# Designing a minibinder against triosephosphate isomerase

The target is triosephosphate isomerase from Piroplasmida.

Target sequence: MAAIRKRWVGGNWKCNGSFELVSTLAKAFDAFKFDGNAMDVVLFPSNLYITKAMECFDKQRFKIGVQNFSQAKCGAFTGEIAIPMLNELGLEWTLIGHSERRTLFGETDAIVAQKVNTAQQGKLCAAVCIGENLTERESGRVEAVLTTQLDAFMGMVTDWDIVVIAYEPVWAIGTGKVATCEEVREAHQMIRDYMTSKLGSVAETIRIVYGGSVNEQNCQELLHVPNMDGFLVGGKSITPGFTDIMEAAYNVK

Starting binder: MSLEEKFNGDEGDPEFRALFNALTDANSDYNRRQAAGDTSYTEADYQAKRAEIFAEFGVDEPQ

Modelled complex:
Amino acid sequence: MAAIRKRWVGGNWKCNGSFELVSTLAKAFDAFKFDGNAMDVVLFPSNLYITKAMECFDKQRFKIGVQNFSQAKCGAFTGEIAIPMLNELGLEWTLIGHSERRTLFGETDAIVAQKVNTAQQGKLCAAVCIGENLTERESGRVEAVLTTQLDAFMGMVTDWDIVVIAYEPVWAIGTGKVATCEEVREAHQMIRDYMTSKLGSVAETIRIVYGGSVNEQNCQELLHVPNMDGFLVGGKSITPGFTDIMEAAYNVK
Amino acid sequence: MSLEEKFNGDEGDPEFRALFNALTDANSDYNRRQAAGDTSYTEADYQAKRAEIFAEFGVDEPQ
Repeated sequence: MAAIRKRWVGGNWKCNGSFELVSTLAKAFDAFKFDGNAMDVVLFPSNLYITKAMECFDKQRFKIGVQNFSQAKCGAFTGEIAIPMLNELGLEWTLIGHSERRTLFGETDAIVAQKVNTAQQGKLCAAVCIGENLTERESGRVEAVLTTQLDAFMGMVTDWDIVVIAYEPVWAIGTGKVATCEEVREAHQMIRDYMTSKLGSVAETIRIVYGGSVNEQNCQELLHVPNMDGFLVGGKSITPGFTDIMEAAYNVK
Repeated sequence: MSLEEKFNGDEGDPEFRALFNALTDANSDYNRRQAAGDTSYTEADYQAKRAEIFAEFGVDEPQ
């Protein structure tokens, strides 16, 4: 089964959370029984609700990750979360380079590279987010932007089995604008081709997921796009509709 | 004024989207210059550009 990549579906809760939300989603998502060895489903609660989510979601189907971490080791970094704390909790996944962190909190490609390096050293799986904004797309710079972002961190990766690329067209995140299948196909193909040119056949094993607006209706069509290995879901990830997205990804031919 | 005070978390607000796009452009420009080895544009210049953008929209930079 050459080049068959395991589906990956992430739920980014962003800055949302309550004990009631955790309990409600745990009940809703539990209704969908699937083989956790056949698909990765990773939930990213806000920090205060990580441990409650670990108690409430079935560990054989759902993994819990962190939205962000500090490169600092434990110590005099008040407010930060460090890799040894994540290791103690048994967390296996993080987000790196999410557009909101790049844009609102000013994370640069250099910071993203440092976080990828730290995650690699800590054997922490990462969904690394890349993507262009509307200005860059309209000016024909998509490939240049994506390859610059990839170049910034690829040299830090020693184990590609623990890296997922999340393509997040910034203009399609949280806006209701939905990238067409052709736009997603083009971007995912650019990413695959570029990584193949740099890594050879290793690139065929790397999962590329779509992180723009996705819902119960458009996810079916998107799953047939070449180089589509799943989704990083935002707003729908804190609703029962996330189950429909998981089912679509699991059952797609 | 904070982002929340001005926009109340409305990601679809056109002015919020304009701010977001401007900040994204500044971030991308800085990354491109660094990848090209442009030592004339420093991190301090980038932070000043971010501050200018937040000020133009009448909001405080989140910390």

Nothing here was measured in a lab: all structures and effects are computed predictions.

## 1. Arg17Tyr/Phe20Met/Leu23Glu

The starting design, the first incumbent, received three swaps in its first helix. Arg17 had rested against the target's Thr175, Phe20 against Thr103, Leu104 and Val170, and Leu23 against Thr103.

The modelled interface deteriorated sharply, and the variant could not be placed reliably on the target. Losing an aromatic ring and adding a charge at a nonpolar contact were both plausible causes, but the swaps could not be judged separately.

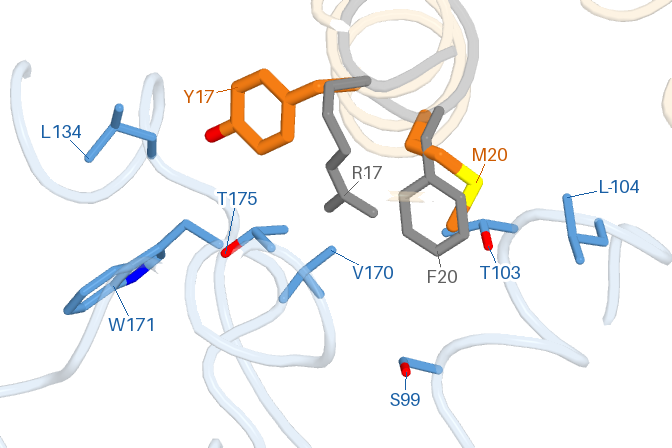
Phe20Met and Arg17Tyr near the target's Thr103, Leu104, Val170 and Thr175, with old side chains in gray, new ones in orange and target residues in blue. These views use one predicted model apiece and draw its polar contacts as dashes; the text follows the consensus of the predictions, so the two can differ.

## 2. Glu11Thr

Glu11, in a binder loop, lay close to another negative charge, the target's Glu100.

Computed binding was essentially unchanged, and the incumbent stayed. Thr11 only grazed the target's Gly174. Removing the apparent repulsion brought no gain, perhaps because water screens charges along this loop.

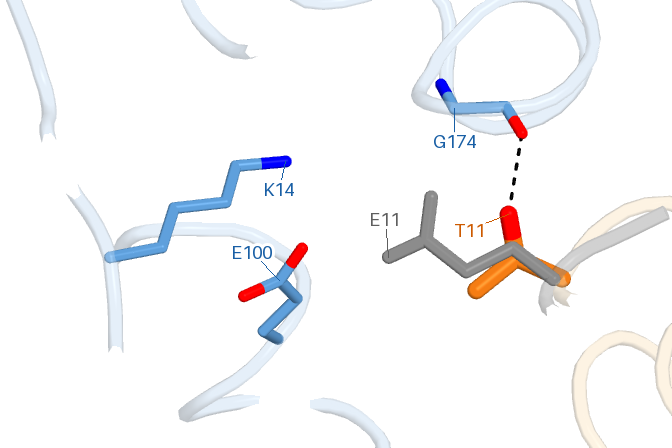
Glu11Thr beside the target's Lys14, Glu100 and Gly174.

## 3. Leu23Asp

This swap changed only the binder's Leu23, which had leaned on the target's Thr103.

The predicted effect was strongly negative, leaving no trustworthy binding pose. Aspartate is short, charged and costly to strip of water, so it was probably a poor substitute for a nonpolar contact. It also favors helices less than leucine does.

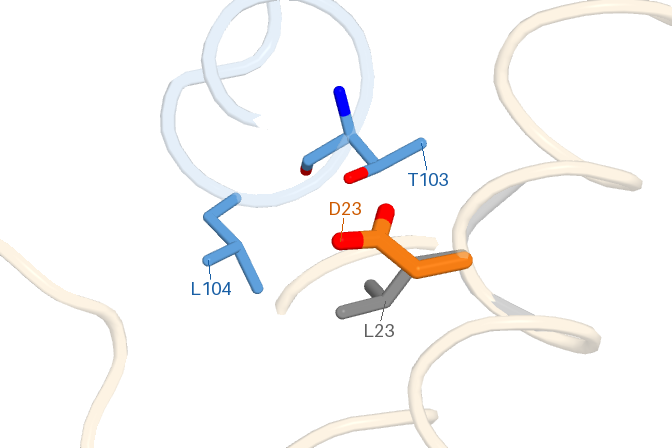
Leu23Asp with the target's Thr103 and Leu104.

## 4. Asn27Thr

Asn27, in the binder's first helix, had formed hydrogen bonds to the backbone of the target's Arg102 and Glu107.

The swap was predicted to weaken binding. Thr27 merely brushed those residues, probably because its hydroxyl could not reach as far as the amide. New contacts elsewhere, including hydrogen bonds from the binder's Arg17 to the target's Val170 backbone and from Asn31 to Asp109, did not compensate.

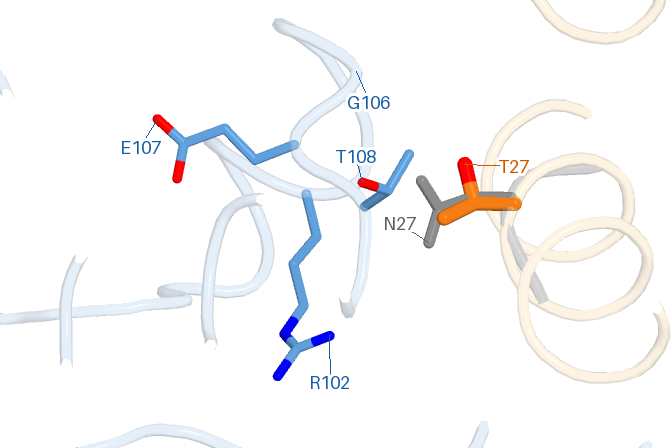
Asn27Thr facing the target's Arg102, Gly106, Glu107 and Thr108.

## 5. Tyr30Asn/Asn31Arg/Arg50Ile

The binder's Tyr30 and Asn31 had both touched the target's Thr108, and Asn31 also met Asp109 and bonded to its backbone. From the second helix, Arg50 had hydrogen-bonded to the backbone of the target's Thr103 and Leu104 while lying against Gly106.

Computed binding fell steeply, and no dependable complex emerged. Ring packing and backbone hydrogen bonds were put at risk together, so no single swap could be blamed.

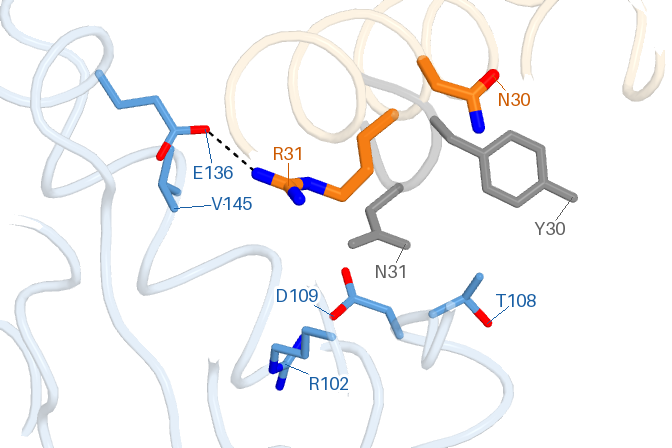
Asn31Arg and Tyr30Asn near the target's Arg102, Thr108, Asp109 and Glu136.

## 6. Phe20Met/Tyr46Phe/Pro62Ala

The binder's Phe20 had covered the target's Thr103, Leu104 and Val170. Tyr46, in the second helix, had rested on Thr108, and Pro62, in the tail, on Phe105.

Together the swaps were predicted to destabilize the complex. Phe46 and Ala62 kept their partners, but Met20 no longer reached Val170. The binder's Thr24 also lost its hydrogen bond to Thr103, while Asn31 gained one to Asp109. Poorer coverage by methionine was a possible cause, though it was not isolated.

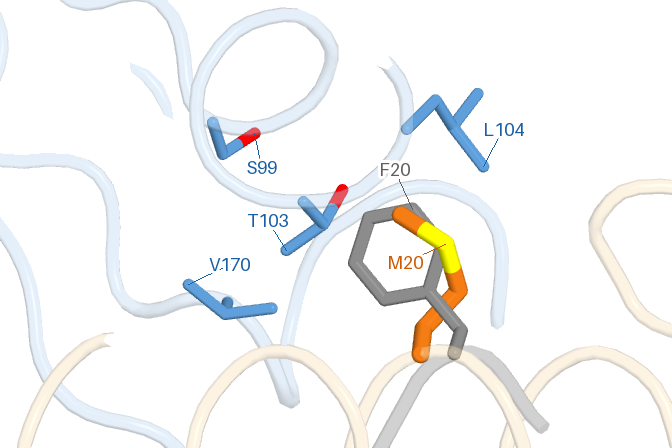
Phe20Met among the target's Ser99, Thr103, Leu104 and Val170.

## 7. Phe20Asn/Ser28Leu/Asn31Asp

All three positions lay in the binder's first helix. Phe20 had filled the patch around the target's Leu104, Ser28 had hydrogen-bonded to Glu136, and Asn31 had contacted Thr108 and Asp109.

The predicted effect was severely negative, with no credible docked arrangement. Each swap offered a possible reason: asparagine is small and polar for a nonpolar patch, leucine's side chain cannot hydrogen-bond, and aspartate could repel the target's Asp109.

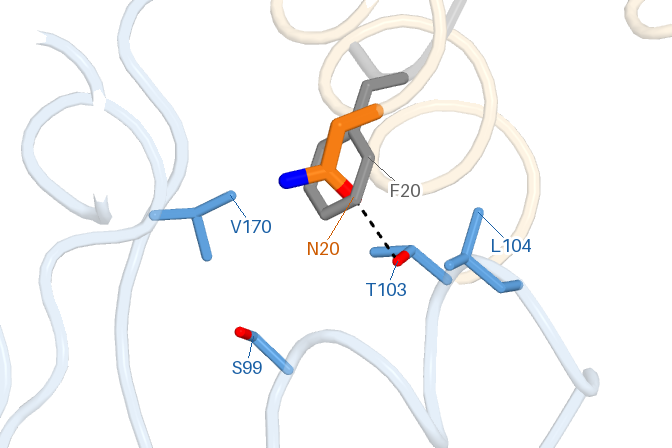
Phe20Asn with the target's Ser99, Thr103, Leu104 and Val170.

## 8. Arg17Gln/Leu23Gln/Arg50Tyr

The binder's Arg17 had touched the target's Thr175, Leu23 had touched Thr103, and Arg50 had bonded to the backbone of Thr103 and Leu104.

This variant was predicted to weaken binding greatly, and its position on the target was uncertain. Another polar replacement for Leu23 fitted the earlier pattern, but losing Arg50's hydrogen-bond donors, or changing Arg17, could also have contributed.

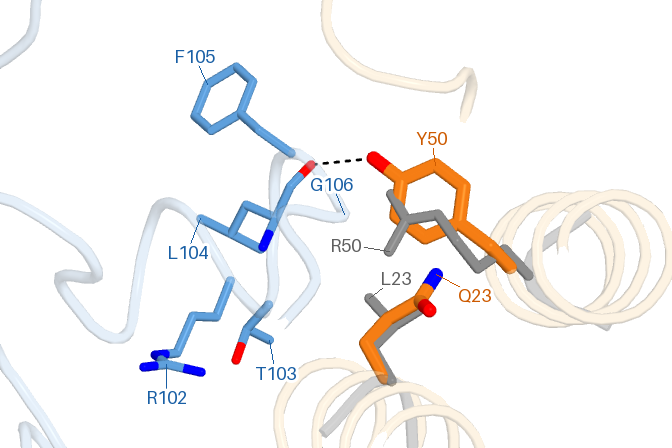
Arg50Tyr and Leu23Gln along the target's stretch from Arg102 to Gly106.

## 9. Thr24Ser

Thr24, in the binder's first helix, had hydrogen-bonded to the target's Thr103 and pressed against Asn133.

The modelled interface improved, and this variant became the incumbent. Ser24 stayed against Asn133 and now hydrogen-bonded to it instead of Thr103, while the binder's Asn27 gained packing against Arg102. Dropping the methyl group may have freed the hydroxyl to turn and let the helix settle more snugly.

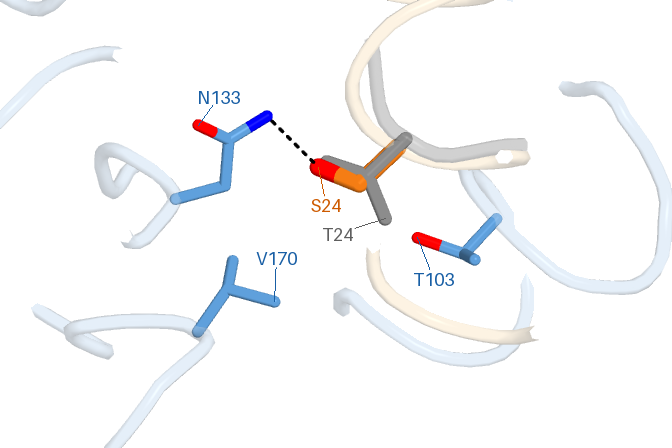
Thr24Ser near the target's Thr103, Asn133 and Val170.

## 10. Glu11Lys

In the new incumbent, Glu11 had formed a salt bridge with the target's Lys14, lain near the like-charged Glu100 and touched Gly174.

The predicted effect was neutral, so the swap was not kept. Lys11 still touched Gly174, but paired with Glu100 and sat near Lys14. Reversing the charge apparently traded one attraction and repulsion for another.

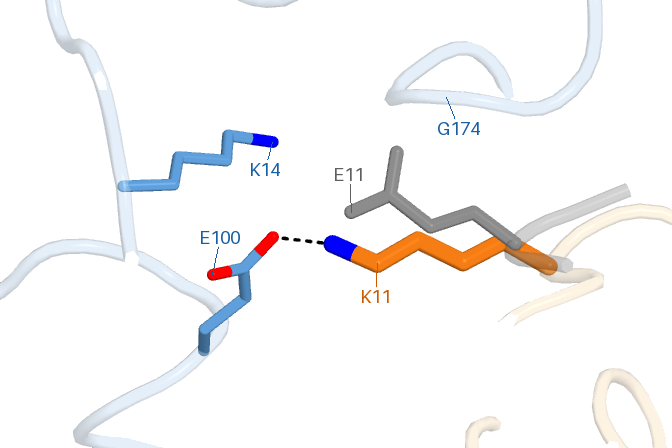
Glu11Lys with the target's Lys14, Glu100 and Gly174.

## 11. Arg50Leu

The binder's Arg50 had reached from the second helix to the backbone of the target's Thr103 and Leu104, lying against Gly106.

Computed binding went down. Leu50 made only faint contact with Gly106, and the binder's Pro62 lost a contact with Leu104. Carbonyl groups at the end of a helix, where these target residues sit, often lack partners. Arginine probably supplied the donors they needed, which leucine could not.

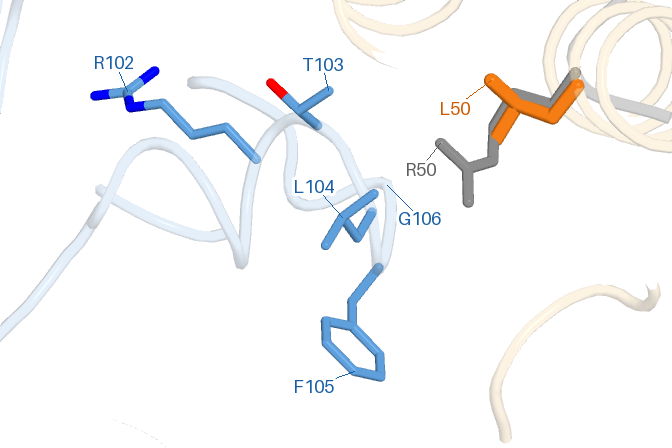
Arg50Leu opposite the target's Thr103, Leu104, Phe105 and Gly106.

## 12. Glu4Tyr/Glu11Lys/Phe20Tyr

Glu4, near the binder's amino terminus, had no lasting target contact. Glu11 lay by the target's Lys14, Glu100 and Gly174, and Phe20 rested against Glu100, Thr103, Leu104 and Val170.

The combination was predicted to stabilize the complex, and all three swaps entered the incumbent. Tyr20 kept the ring's contacts and added hydrogen bonds to the target's Ser99 and to the backbone of Ser99 and Glu100. Lys11 paired with Glu100, and Tyr4 skimmed Phe105. The binder's Phe16 gained contact with Leu104 as Pro62 lost it. Tyrosine's hydroxyl offered an appealing explanation, but only Glu11Lys had been tested alone, without effect.

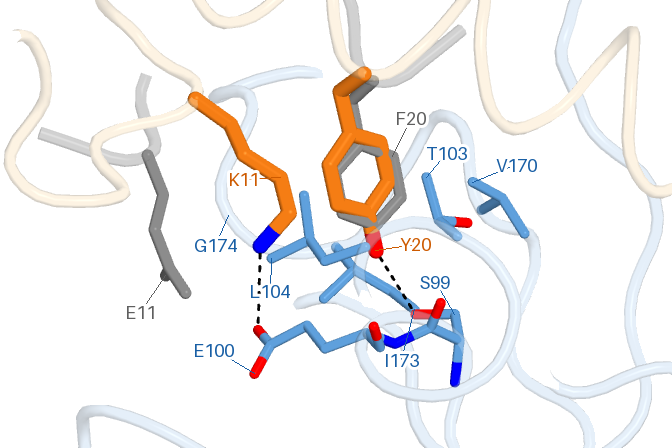
Phe20Tyr and Glu11Lys around the target's Ser99, Glu100, Thr103, Leu104 and Val170.

## 13. Tyr20Phe/Ala22Asp/Glu61Asp

The binder's Tyr20 had combined ring packing with hydrogen bonds at the target's Ser99 and Glu100. Neither Ala22, in the first helix, nor Glu61, in the tail, had consistently touched the target.

The modelled interface held about level, and the incumbent remained. Phe20 kept the packing without the hydrogen bonds, both aspartates stayed clear of the target, and the binder's Gln63 gained contact with Phe105. Unless the other changes masked a loss, the ring mattered more than its hydroxyl, leaving the previous gain without a clear single cause.

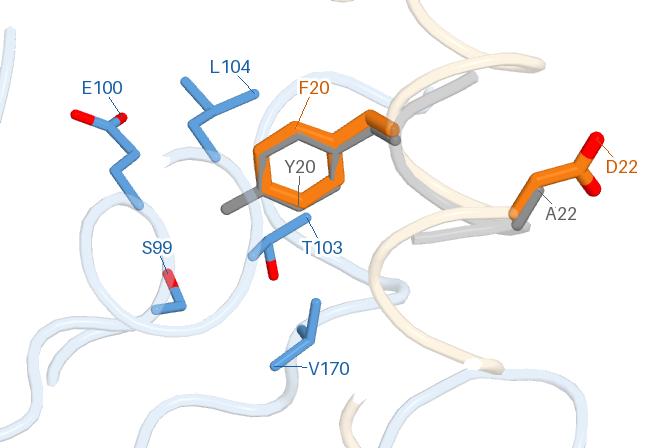
Tyr20Phe and Ala22Asp, shown with the target's Ser99, Glu100, Thr103, Leu104 and Val170.

## 14. Lys11Ser/Ser24His/Arg50Leu

The binder's Lys11 had paired with the target's Glu100, Ser24 had hydrogen-bonded to Asn133, and Arg50 had held the backbone of Thr103 and Leu104.

The predicted effect was negative. Ser11 and Leu50 scarcely reached Gly174 and Gly106, respectively. His24 lay against the target's Glu132 and Asn133 and bonded to Glu136, while the binder's Asp25 lost a hydrogen bond to Thr135 and came near the like-charged Glu136. Arg50Leu had already been unfavorable alone and might have accounted for the decline, so histidine's own effect stayed unknown.

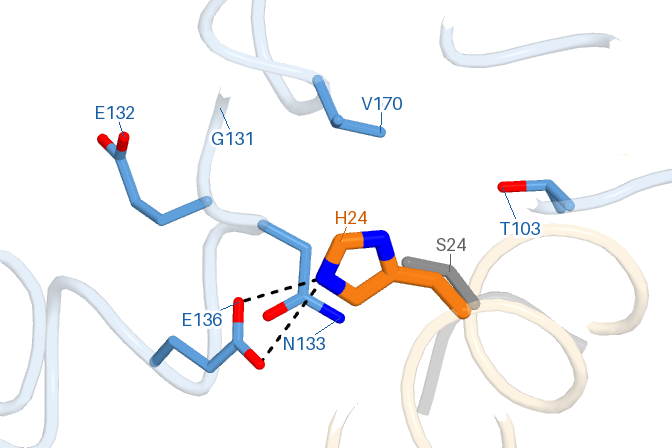
Ser24His near the target's Glu132, Asn133 and Glu136.

## 15. Tyr46Glu

Tyr46, in the binder's second helix, had lain against the target's Thr108.

The modelled interface deteriorated. Glu46 made no persistent target contact, and a new hydrogen bond from the binder's Ser28 to Asn133 did not make up for it. A flexible, charged side chain probably could not replace the ring's broad surface.

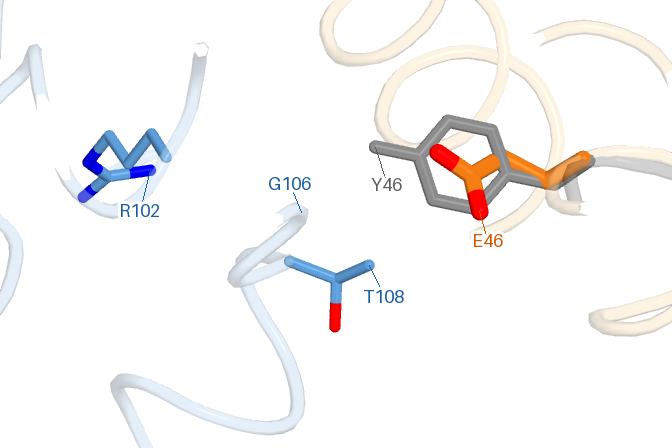
Tyr46Glu with the target's Arg102, Gly106 and Thr108.

## 16. Asn27Gln

The binder's Asn27 had bonded to the backbone of the target's Arg102 and Glu107 and also rested against Arg102.

Lengthening it by one carbon was predicted to weaken binding. Gln27 preserved those interactions, although the binder's Arg50 lost contact with Gly106. The contacts did not fully explain the result. Since threonine had also fared worse, the site seemed to suit asparagine's particular reach.

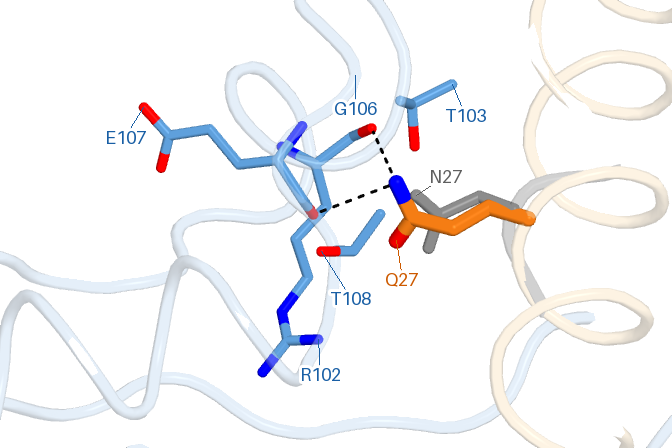
Asn27Gln beside the target's Arg102, Gly106 and Glu107.

## 17. Tyr4Phe/Leu23Ile/Tyr30Arg

The binder's Tyr4 had lightly touched the target's Phe105, Leu23 had rested on Thr103, and Tyr30 on Thr108.

Computed binding dropped sharply. Each new residue contacted the same partner, Phe4 more fully than before. However, the binder's Asn27 lost its packing against Arg102 and its bond to the Glu107 backbone, and Asn31 lost its bond to the Asp109 backbone. Isoleucine's branching or the loss of Tyr30's ring may have shifted the helix, though neither was tested alone.

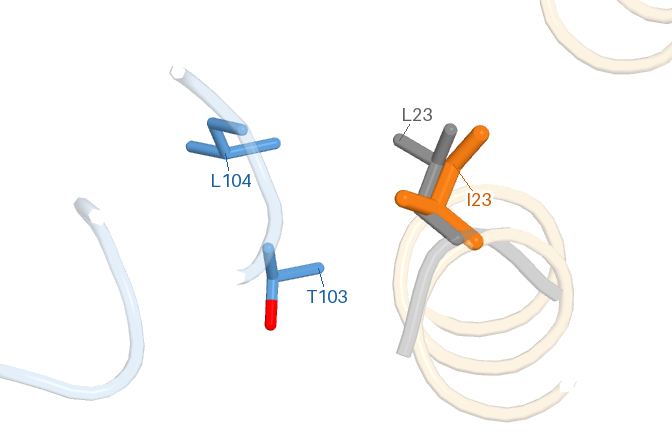
Leu23Ile next to the target's Thr103 and Leu104.

## 18. Phe16Met

Phe16, in the binder's first helix, had lain against the target's Leu104.

The swap was predicted to destabilize the complex. Met16 made no steady contact with the target, and the binder's Tyr20 lost its packing against Glu100. The rigid ring probably both covered Leu104 and supported its aromatic neighbor.

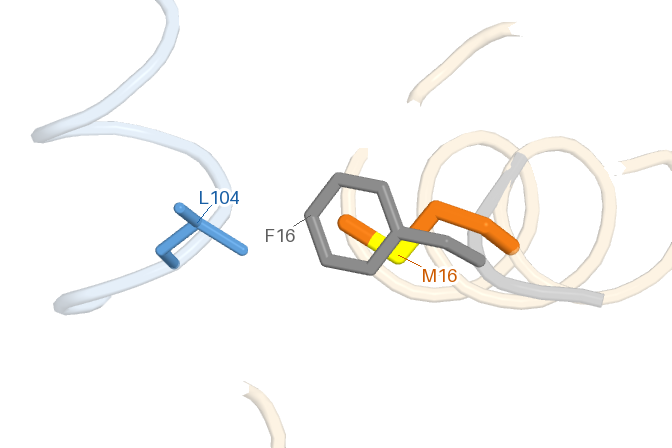
Phe16Met with the target's Leu104.

## The best design

Variant 12 remained the incumbent, carrying Glu4Tyr/Glu11Lys/Phe20Tyr/Thr24Ser relative to the start. It was predicted to bind far more strongly than the starting design, and its interface was modelled with confidence.

Final binder: MSLYEKFNGDKGDPEFRALYNALSDANSDYNRRQAAGDTSYTEADYQAKRAEIFAEFGVDEPQ

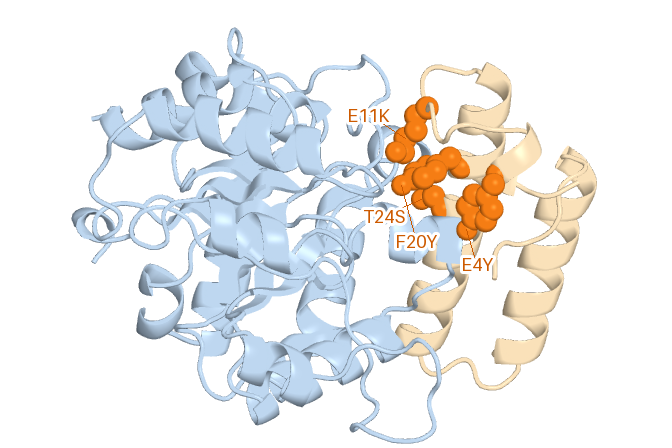
The final complex, with the target in pale blue, the binder in pale orange and the side chains that differ from the start as orange spheres.

## What the predictions favored

The predictions favored nonpolar cover over the target's Thr103, Leu104 and Val170: phenylalanine at binder position 16, either aromatic residue tested at 20, and leucine at 23. The target's Thr108 was best met by rings at binder positions 46 and, on weaker evidence, 30.

Around this packing, they favored well-fitted hydrogen bonds to the target's backbone, from Asn27 to Arg102 and Glu107 and from Arg50 to Thr103 and Leu104. Binder position 24 did better with a small serine facing the target's Asn133. The binder's Asp25, Ser28 and Asn31 added bonds to Asn133, Thr135, Glu136 and Asp109, but were never swapped alone. Charge at position 11 made little difference.

The swaps to avoid, by these predictions, were those that put an acid at binder position 23 or 46, removed the ring at 16, changed the reach of Asn27 or replaced Arg50 with a nonpolar side chain.